A phenylalanine, with an isoleucine and a second phenylalanine on either side, marks a greasy loop on the YokE-like PH domain-containing protein from Katanobacteria. Our binder is an antibody Fv aimed at this site. Structures and outcomes alike are computed, so every verdict on binding is a prediction, never a measurement.

Target: MSTLLLELAGNRELNRTMWPPRLLVYDDLLVYRKRRFFRINEITIAYAHIAQVFLVRGIFFASLEIDTSAGQNVKIKYIPKKIAIKAKTIIDRKIYNSLAKHKSDPVTTISHPEAFEKSLNRLRELLSKGKITKREFEQRKSHLLKGLE

Starting Fv: VH: DVQLQESGPSLVKPSQTLSLTCSVTGDSFTSLGWSWIRKFPGNRLEYMGYVDDDGETYYNPSLKSRISITRDTSKNQYYLDLNSVTTEDTATYYCANLENFYWGQGTLVTVSA VL: DIVLTQSPATLSVTPGNSVSLSCRASQSVEPILHWYQQKSHESPRLLIKYASTSVSGIPSRFSGSGSGTDFTLSINSVETEDFGMYFCQQVHSHPVTFGGGTKLEIK

Structure prediction before any mutation:
């Protein structure tokens, strides 16, 4: 049975919904939960499959975005800043521990360059569709490069 | 229930340091930033800066060389120091928690010879 | 700095009529914009938070709309107690900035 370490959600008022997306941070995996009318949709993400965790900080709120090696993207906007930072810290540590466990596996080591390229291609797609500005694209690209270090 | 009260001198001479205290009382604190804002005689509001519970600060660049905001956690007090004041610093000074929308009553500080 | 431009600077209205106050940001502040009322010698009073979210204890005649760069505060059937200054405030990016204000006065 997985142990829940932290649960967070976006601010209802800023997200314009009674049911903002939620992220459940377990010791061995993440669960992204989104309610739509009478249906609850969940995406389970193993730490070993996370390519990047991107935190965009504002004055009082932050947004957390998670890209997987398979090209999935989940985003939670307007999280209280302290909770978002705590989640980022926990998730980053869990990713590191997951990679250390697989360090002797050449396939696992090689997948990080592929995950970077997939995440970069997602950013290019968002830019071409006008979903983000060029400034946002360069900012997120820079963050992806820091994540490879 | 949180209450904020500004205190300090109402008259300061040019070139001196303006020093104000914000006293915070109530049921509980959030561990969030506490800000200073001032309103000039023409009804223009200016954000001065803030300090959080970890002592991290942000200062408006227009004031950065002159401003210091500090906290005494044992007293639940927040302090504004504004150096080298001129008559242009005459304003009503407010302390506030902008995340939870708490404002003090404000204190008028006049800078005059 | 994000500049908030409020218009008009002064708005004269007969009680009972409705008004709209404009706040325009020099760049997107998303919905992280608040509206305050301030009467002489008083602290700012929060009317609307996050562009359009109502605030407990504020009359329902106050409403807000907008996102991004264009925001509106609406006051339906203005009452005599509503006269005073109105400010918008963005808390999206440092530094926090305020609009220049709109003075609402009796016609």
């Amino acid at each position: 049975m997985s142990t829940l370490l932290l649960e967070l959600a976006g601010n209802r008022e800023l997200n314009r919904t009674m049911w903002p997306p939620r992220l459940l941070v377990y010791d061995d995996l993440l669960v992204y939960r989104k309610r739509r009318f009478f249906r609850i949709n969940e995406i389970t993400i193993a730490y070993a499959h996370i390519a990047q965790v991107f935190l965009v900080r504002g004055i009082f709120f932050a947004s957390l975005e998670i890209d997987t090696s398979a090209g999935q993207n989940v985003k939670i906007k307007y999280i209280p800043k302290k909770i978002a930072i705590k989640a980022k810290t926990i998730i980053d540590r869990k990713i590191y521990n997951s990679l250390a466990k697989h360090k002797s596996d050449p396939v696992t080591t090689i997948s990080h360059p592929e995950a970077f390229e997939k995440s970069l291609n997602r950013l290019r797609e968002l830019l071409s569709k006008g979903k983000i500005t060029k400034r946002e694209f360069e900012q997120r690209k820079s963050h992806l490069l820091k994540g490879l270090e | 229930d949180v209450q904020l009260q500004e205190s300090g001198p109402s008259l300061v001479k040019p070139s001196q340091t303006l020093s104000l205290t914000c006293s915070v009382t109530g049921d509980s604190f959030t561990s969030l930033g506490w800000s200073w804002i001032r309103k000039f005689p023409g009804n223009r509001l200016e954000y001065m800066g803030y300090v959080d519970d970890d002592g991290e600060t942000y200062y408006n660049p227009s004031l950065k060389s002159r401003i210091s905001i500090t906290r005494d956690t044992s007293k639940n007090q927040y302090y504004l120091d504004l150096n080298s004041v001129t008559t242009e610093d005459t304003a009503t000074y407010y302390c506030a928690n902008l995340e939870n929308f708490y404002w003090g009553q404000g204190t008028l500080v006049t800078v005059s010879a | 700095d994000i500049v908030l431009t409020q218009s008009p600077a002064t708005l004269s209205v007969t009680p009972g009529n409705s008004v709209s106050l404009s706040c325009r940001a020099s760049q997107s502040v998303e919905p992280i914009l608040h509206w305050y009322q301030q009467k002489s010698h008083e602290s700012p009073r929060l009317l609307i938070k996050y562009a359009s979210t109502s605030v407990s204890g504020i009359p329902s005649r106050f409403s807000g709309s907008g996102s991004g760069t264009d925001f509106t505060l609406s006051i339906n059937s203005v009452e005599t107690e509503d006269f005073g200054m109105y400010f918008c405030q963005q808390v999206h990016s440092h530094p926090v900035t305020f609009g220049g204000g709109t003075k609402l006065e009796i016609k």

Numbering is sequential along each chain. H: and L: mark the binder's heavy and light chains; unprefixed residues are the target's. Each mutant is built on, and compared with, the incumbent, our best design so far.

## Mutant 1: CDR-H3

H:Leu98 and H:Glu99 both rest against Phe60, the loop's central ring. How does H:L98W/H:E99I change predicted binding? It erodes it badly. The mutant finds no reliable pose, so we can only guess that tryptophan is too bulky or that the glutamate is missed.

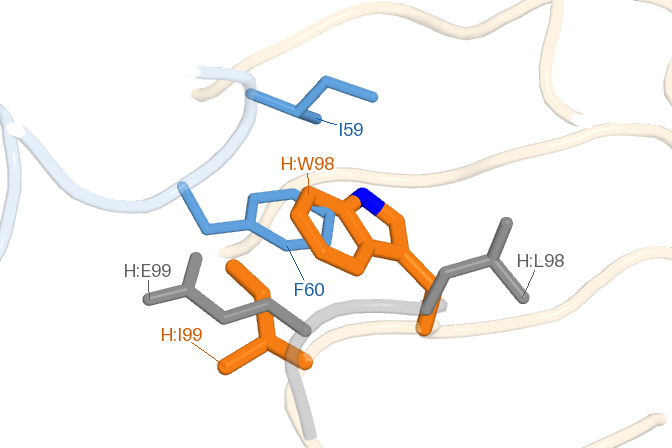
H:L98W/H:E99I near Ile59 and Phe60, overlaid on the incumbent's pose, with old side chains gray, new ones orange and target residues blue. Throughout, dashed lines are the polar contacts of just the one model drawn; the discussion ignores those that don't recur across predictions.

## Mutant 2: CDR-H3 and CDR-L2

H:Leu98 contacts Phe60, and L:Ser52 hydrogen-bonds to Arg16. True or false: H:L98F/L:S52T is predicted to outperform the incumbent. False, it underperforms, and its placement is uncertain. Position 98 may lack room for a ring, though the threonine could also contribute.

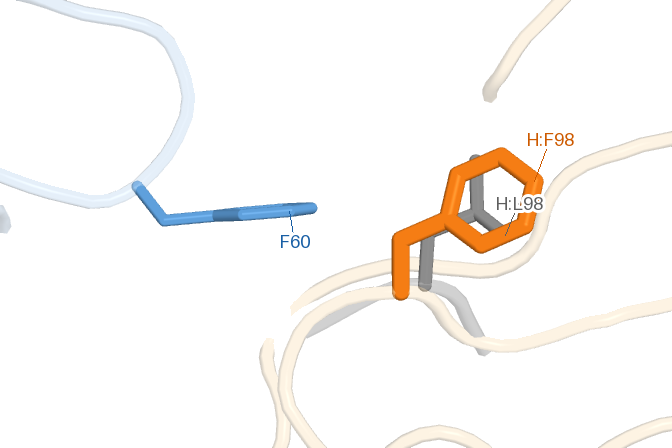
H:L98F near Phe60, overlaid on the incumbent's pose.

## Mutant 3: CDR-H1 and CDR-L1

Consider H:S31T/L:P31E, where H:Ser31 has no lasting target contact and L:Pro31 leans on Leu14. Does it raise, lower or preserve predicted binding? It lowers it sharply. No trustworthy pose emerges, but a carboxylate would plausibly make a poor neighbor for leucine.

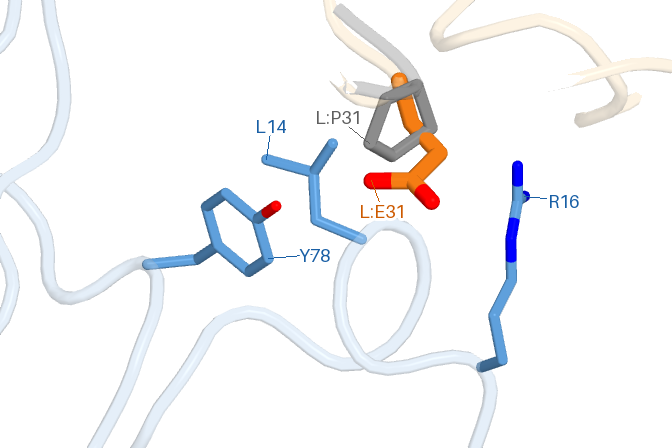
L:P31E near Leu14, Arg16 and Tyr78, overlaid on the incumbent's pose.

## Mutant 4: CDR-L2 and CDR-L3

L:Ser52 bonds to Arg16, while L:Val91 nestles against Ile59 and Phe60. Going by the prediction, would we regret ordering L:S52W/L:V91I? Probably; modeled binding gets much worse. The pose is unreliable. Both side chains grow, and either might crowd the interface.

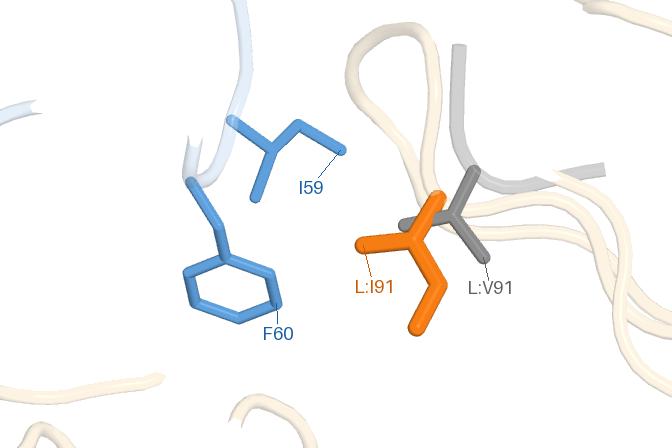
L:V91I beside Ile59 and Phe60.

## Mutant 5: CDR-H3 and the Glu13 contacts

H:Leu98 touches Phe60. L:Lys49, in the framework, forms a salt bridge with Glu13, and L:Thr53 lies against Glu13 while hydrogen-bonding to Arg16. True or false: H:L98W/L:K49H/L:T53K boosts predicted affinity. False; it falls steeply, with no dependable pose. Tryptophan is again a suspect, and a mostly neutral histidine would poorly replace lysine's charge.

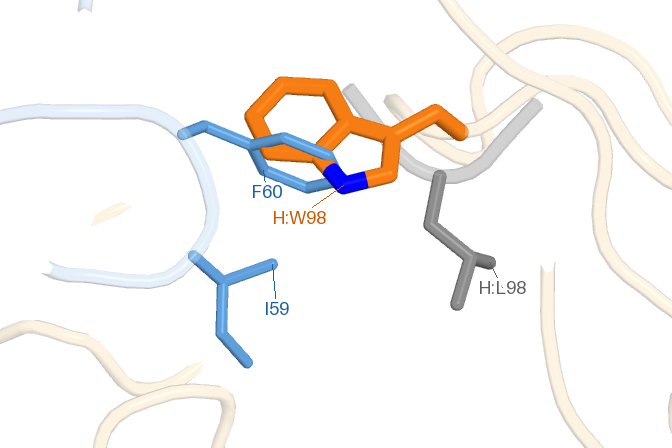
H:L98W near Ile59 and Phe60, overlaid on the incumbent's pose.

## Mutant 6: CDR-H1 and CDR-H3

H:Thr30, H:Leu32 and H:Asn100 make no sustained contact with the target. What does H:T30S/H:L32P/H:N100R do to predicted binding? It weakens it. The pose is uncertain and contacts offer no explanation, though proline might distort CDR-H1.

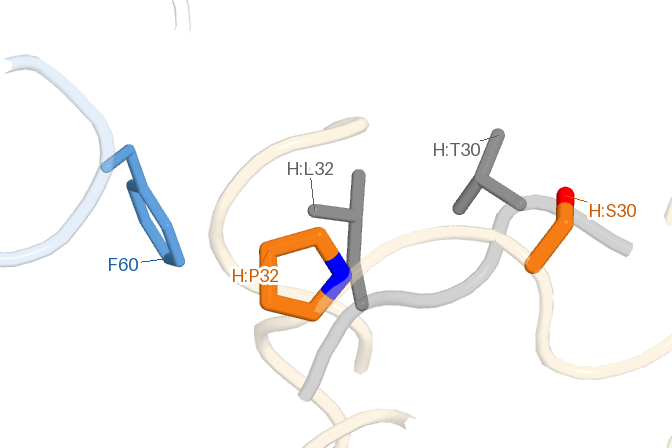
H:T30S/H:L32P with Phe60, overlaid on the incumbent's pose.

## Mutant 7: Light positions 52 and 91

L:Ser52 bonds to Arg16, and L:Val91 meets Ile59 and Phe60. True or false: L:S52Y/L:V91P is expected to beat the incumbent. False, the two roughly tie, so the incumbent stays.

L:Tyr52 keeps a hydrogen bond to Arg16 and also lies against it, so size alone seems no obstacle here. L:Pro91 retains only Phe60, and L:Tyr50 loses its backbone hydrogen bond to Arg16. Gains and losses may cancel.

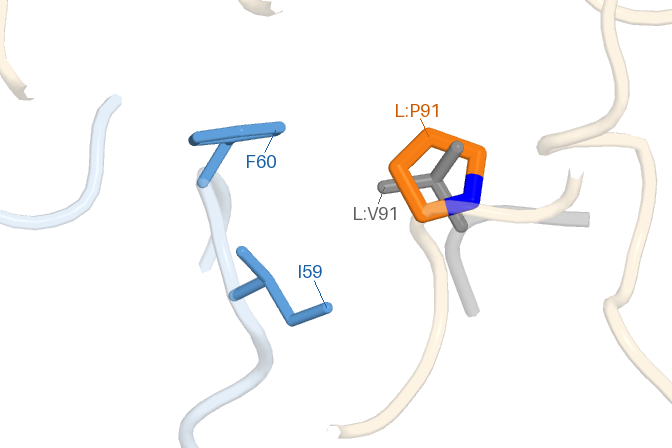
L:V91P beside Ile59 and Phe60.

## Mutant 8: CDR-L1 and CDR-L2

Consider L:E30D/L:S52A. L:Glu30 lies against Tyr78 and hydrogen-bonds to it, while L:Ser52 bonds to Arg16. Does predicted binding rise, fall or hold? It falls. We have no firm pose, but the shorter aspartate may not reach Tyr78, and alanine has no hydroxyl to offer Arg16.

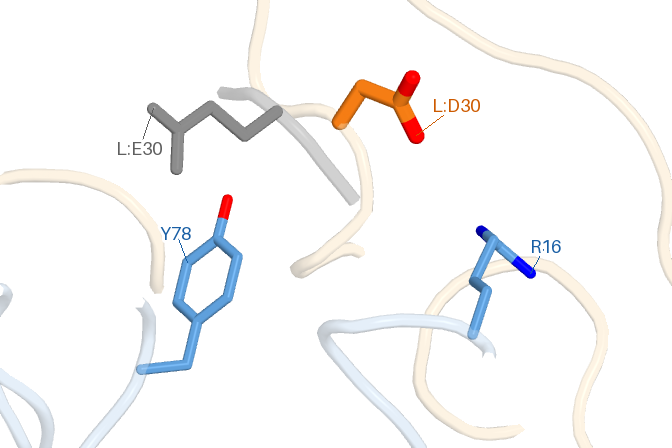
L:E30D near Arg16 and Tyr78.

## Mutant 9: CDR-H2 and CDR-L2

H:Asp53 forms a salt bridge with Lys82, and L:Thr53 contacts Glu13 and Arg16. Is H:D53S/L:T53K an order we would regret? Not really; predicted binding is about unchanged, and we keep the incumbent.

H:Ser53 only grazes Lys82. L:Lys53 still lies against Glu13 but brings positive charge close to Arg16, and L:Tyr50 loses its backbone bond to that arginine. These apparent losses leave the tie unexplained.

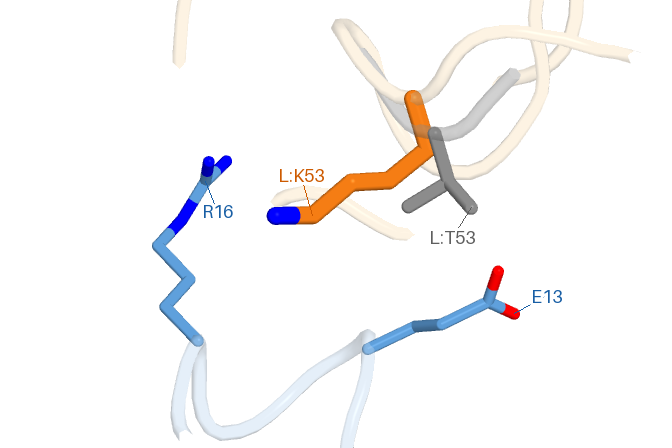
L:T53K with Glu13 and Arg16.

## Mutant 10: CDR-L1 and CDR-L3

L:Pro31 rests on Leu14, and L:His92 only brushes Gly58 and Ile59. True or false: L:P31A/L:H92R increases predicted affinity. True, it goes up, and this mutant becomes the incumbent.

L:Arg92 hydrogen-bonds to the backbone of Arg57. L:Ala31 merely skims Leu14 and Arg16, but L:Ile32 now reaches Leu14. Arginine's long side chain suits reaching a backbone carbonyl, a plausible source of the gain, although the edits were not tested apart.

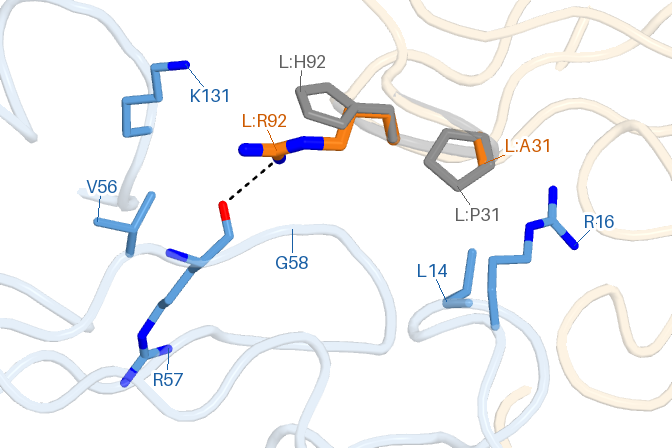
L:P31A/L:H92R among Leu14, Arg16, Val56, Arg57, Gly58 and Lys131, with the old binder overlaid on the new pose.

## Mutant 11: Two tyrosines and a valine

H:Tyr50 contacts Phe60, and L:Val91 contacts Ile59 and Phe60. L:Tyr50 spans Glu13, Leu14 and Phe61, with a backbone hydrogen bond to Arg16. How does H:Y50V/L:Y50L/L:V91M affect predicted binding? It erodes it severely, leaving no credible pose. Leucine probably cannot cover the surface that L:Tyr50 does, and methionine, like isoleucine earlier, may overfill position 91.

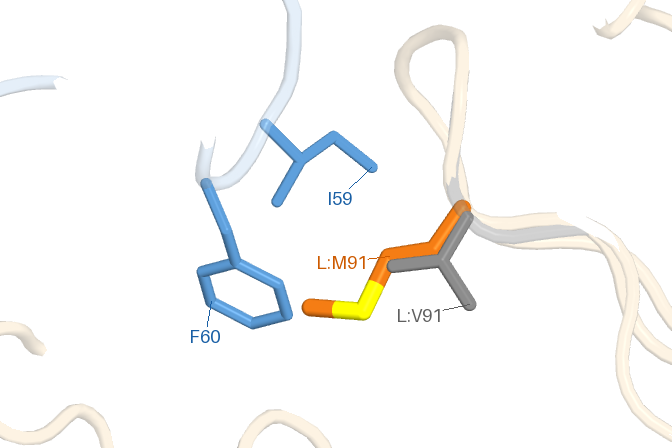
L:V91M near Ile59 and Phe60, overlaid on the incumbent's pose.

## Mutant 12: CDR-H3 and CDR-L1

H:Leu98 sits against Phe60, and L:Ile32 against Leu14 and Tyr78. True or false: H:L98K/L:I32V is predicted to outperform the incumbent. True, and both edits carry forward.

H:Lys98 keeps the Phe60 contact, and L:Val32 keeps only Leu14. H:Glu99 loses Phe60 and L:Val91 loses Ile59, so the contacts do not explain the gain. Lysine's flexible chain may fit beside Phe60 where tryptophan and phenylalanine seemingly could not.

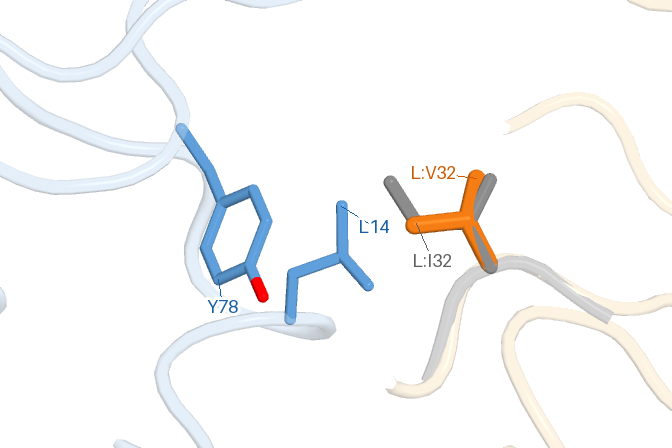
L:I32V with Leu14 and Tyr78.

## Mutant 13: Around Ile59 and Phe60

Consider H:G33V/H:Y50R/L:H94E. H:Gly33 has no regular contact, H:Tyr50 now hardly reaches Phe60, and L:His94 rests on Ile59. Does it raise, lower or preserve predicted binding? It raises it, giving us a new incumbent.

H:Val33 and H:Arg50 both press against Phe60, H:Glu99 regains it, and L:Glu94 stays on Ile59. Valine adds nonpolar surface where glycine had no side chain, and arginine can lie along an aromatic ring. Fuller enclosure of Phe60 is the likely benefit.

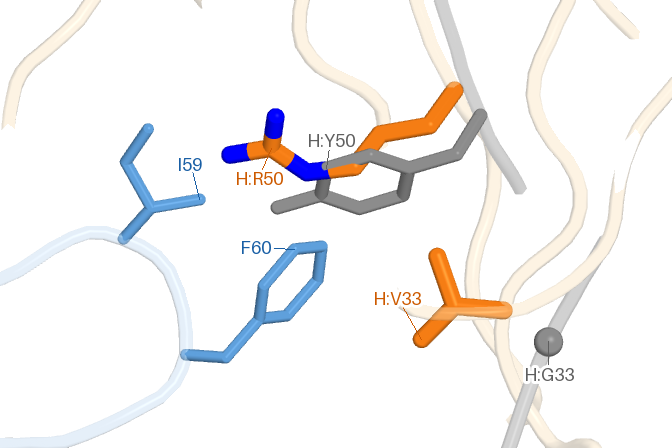
H:G33V/H:Y50R beside Ile59 and Phe60.

## Mutant 14: CDR-H3 and CDR-L3

H:Glu99 touches Phe60. L:Arg92 bonds to the Arg57 backbone, and its own backbone bonds to that of Ile59. Would we regret ordering H:E99I/L:R92F? Probably; predicted binding is far weaker.

H:Ile99 still contacts Phe60, but L:Phe92 loses both hydrogen bonds and only skims Gly58 and Ile59. That loss seems the likelier cause, although H:E99I has now appeared in two poor mutants.

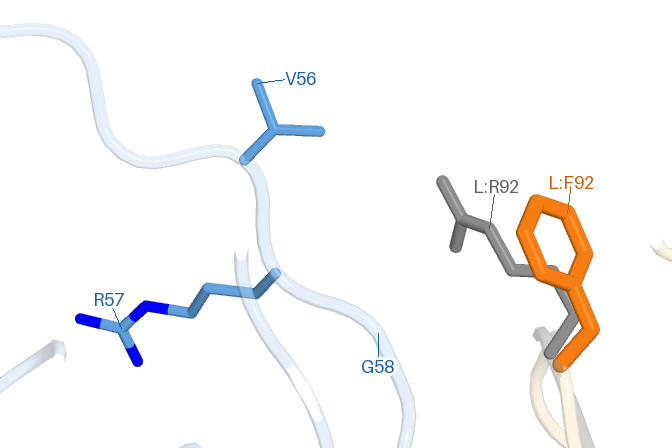
L:R92F near Val56, Arg57 and Gly58.

## Mutant 15: Heavy 50, light 32 and 94

H:Arg50 contacts Phe60, L:Val32 contacts Leu14, and L:Glu94 contacts Ile59. True or false: restoring their starting residues with H:R50Y/L:V32I/L:E94H boosts predicted affinity. False; it drops a long way.

H:Tyr50 makes no lasting target contact, L:Ile32 keeps Leu14 and adds Tyr78, and L:His94 stays on Ile59. Uncovering part of Phe60 may be the cost, and the added Tyr78 contact does not rescue the mutant.

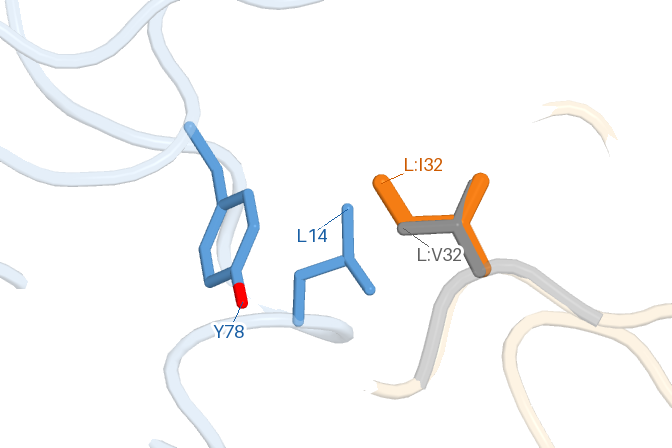
L:V32I with Leu14 and Tyr78.

## Mutant 16: CDR-H1 and CDR-L3

H:Val33 lies against Phe60, L:Arg92 bonds to the Arg57 and Ile59 backbones, and L:Glu94 touches Ile59. How does H:V33G/L:R92Y/L:E94N change predicted binding? It erodes it heavily.

H:Gly33 and H:Glu99 both lose Phe60, while L:Asn94 keeps Ile59. L:Tyr92, like phenylalanine, makes neither hydrogen bond and scarcely meets Gly58 and Ile59. Loosening two holds on the same loop probably explains the fall.

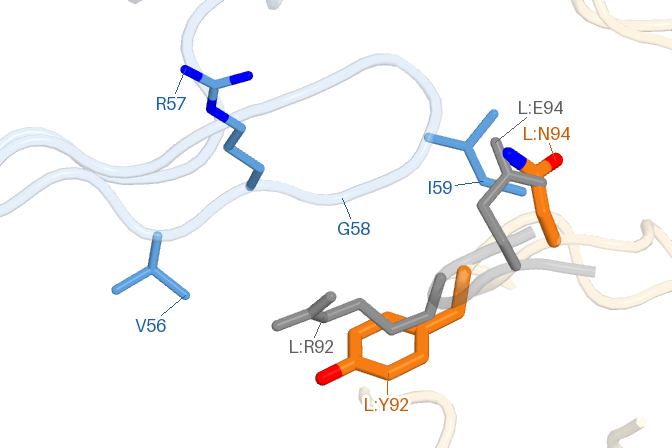
L:R92Y/L:E94N near Val56, Arg57, Gly58 and Ile59.

## What this target wants

The best design is mutant 13, carrying H:G33V/H:Y50R/H:L98K/L:P31A/L:I32V/L:H92R/L:H94E. It is predicted to bind far better than the start, with moderate confidence in its modeled interface.

Final Fv: VH: DVQLQESGPSLVKPSQTLSLTCSVTGDSFTSLVWSWIRKFPGNRLEYMGRVDDDGETYYNPSLKSRISITRDTSKNQYYLDLNSVTTEDTATYYCANKENFYWGQGTLVTVSA VL: DIVLTQSPATLSVTPGNSVSLSCRASQSVEAVLHWYQQKSHESPRLLIKYASTSVSGIPSRFSGSGSGTDFTLSINSVETEDFGMYFCQQVRSEPVTFGGGTKLEIK

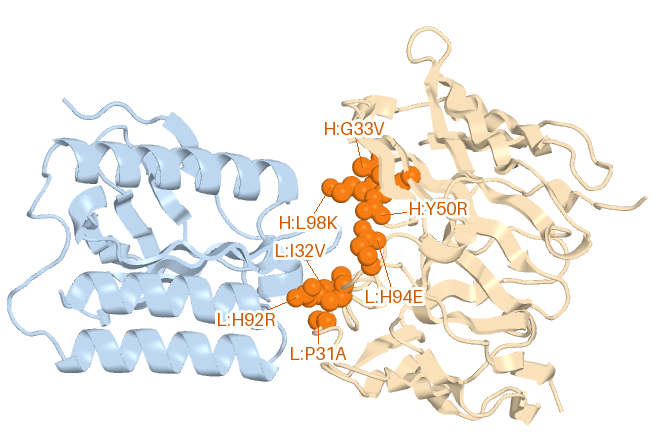
The whole final complex, with the target pale blue, the binder pale orange and side chains that differ from the start as orange spheres.

The predictions favor surrounding Phe60 with compact nonpolar side chains, H:Val33 and L:Val91, and long flexible ones, H:Arg50, H:Lys98 and H:Glu99. Alongside, they favor L:Arg92 hydrogen-bonding to the target's backbone, with L:Glu94 against Ile59.

Around Leu14, the favored design uses small residues, L:Ala31 and L:Val32, and the broad ring of L:Tyr50. Polar partners complete the interface: L:Lys49 for Glu13, the hydroxyls of L:Ser52 and L:Thr53 for Arg16, L:Glu30 for Tyr78 and Lys131, and H:Asp52, H:Asp53 and H:Asp54 for Lys82.

The predictions disfavor aromatic rings at H:98 and L:92, isoleucine at H:99, anything larger than valine at L:91, and glutamate at L:31. Every edit came with others, so these preferences are inferences, but greasy as this loop is, larger hydrophobic side chains repeatedly failed to improve predicted binding.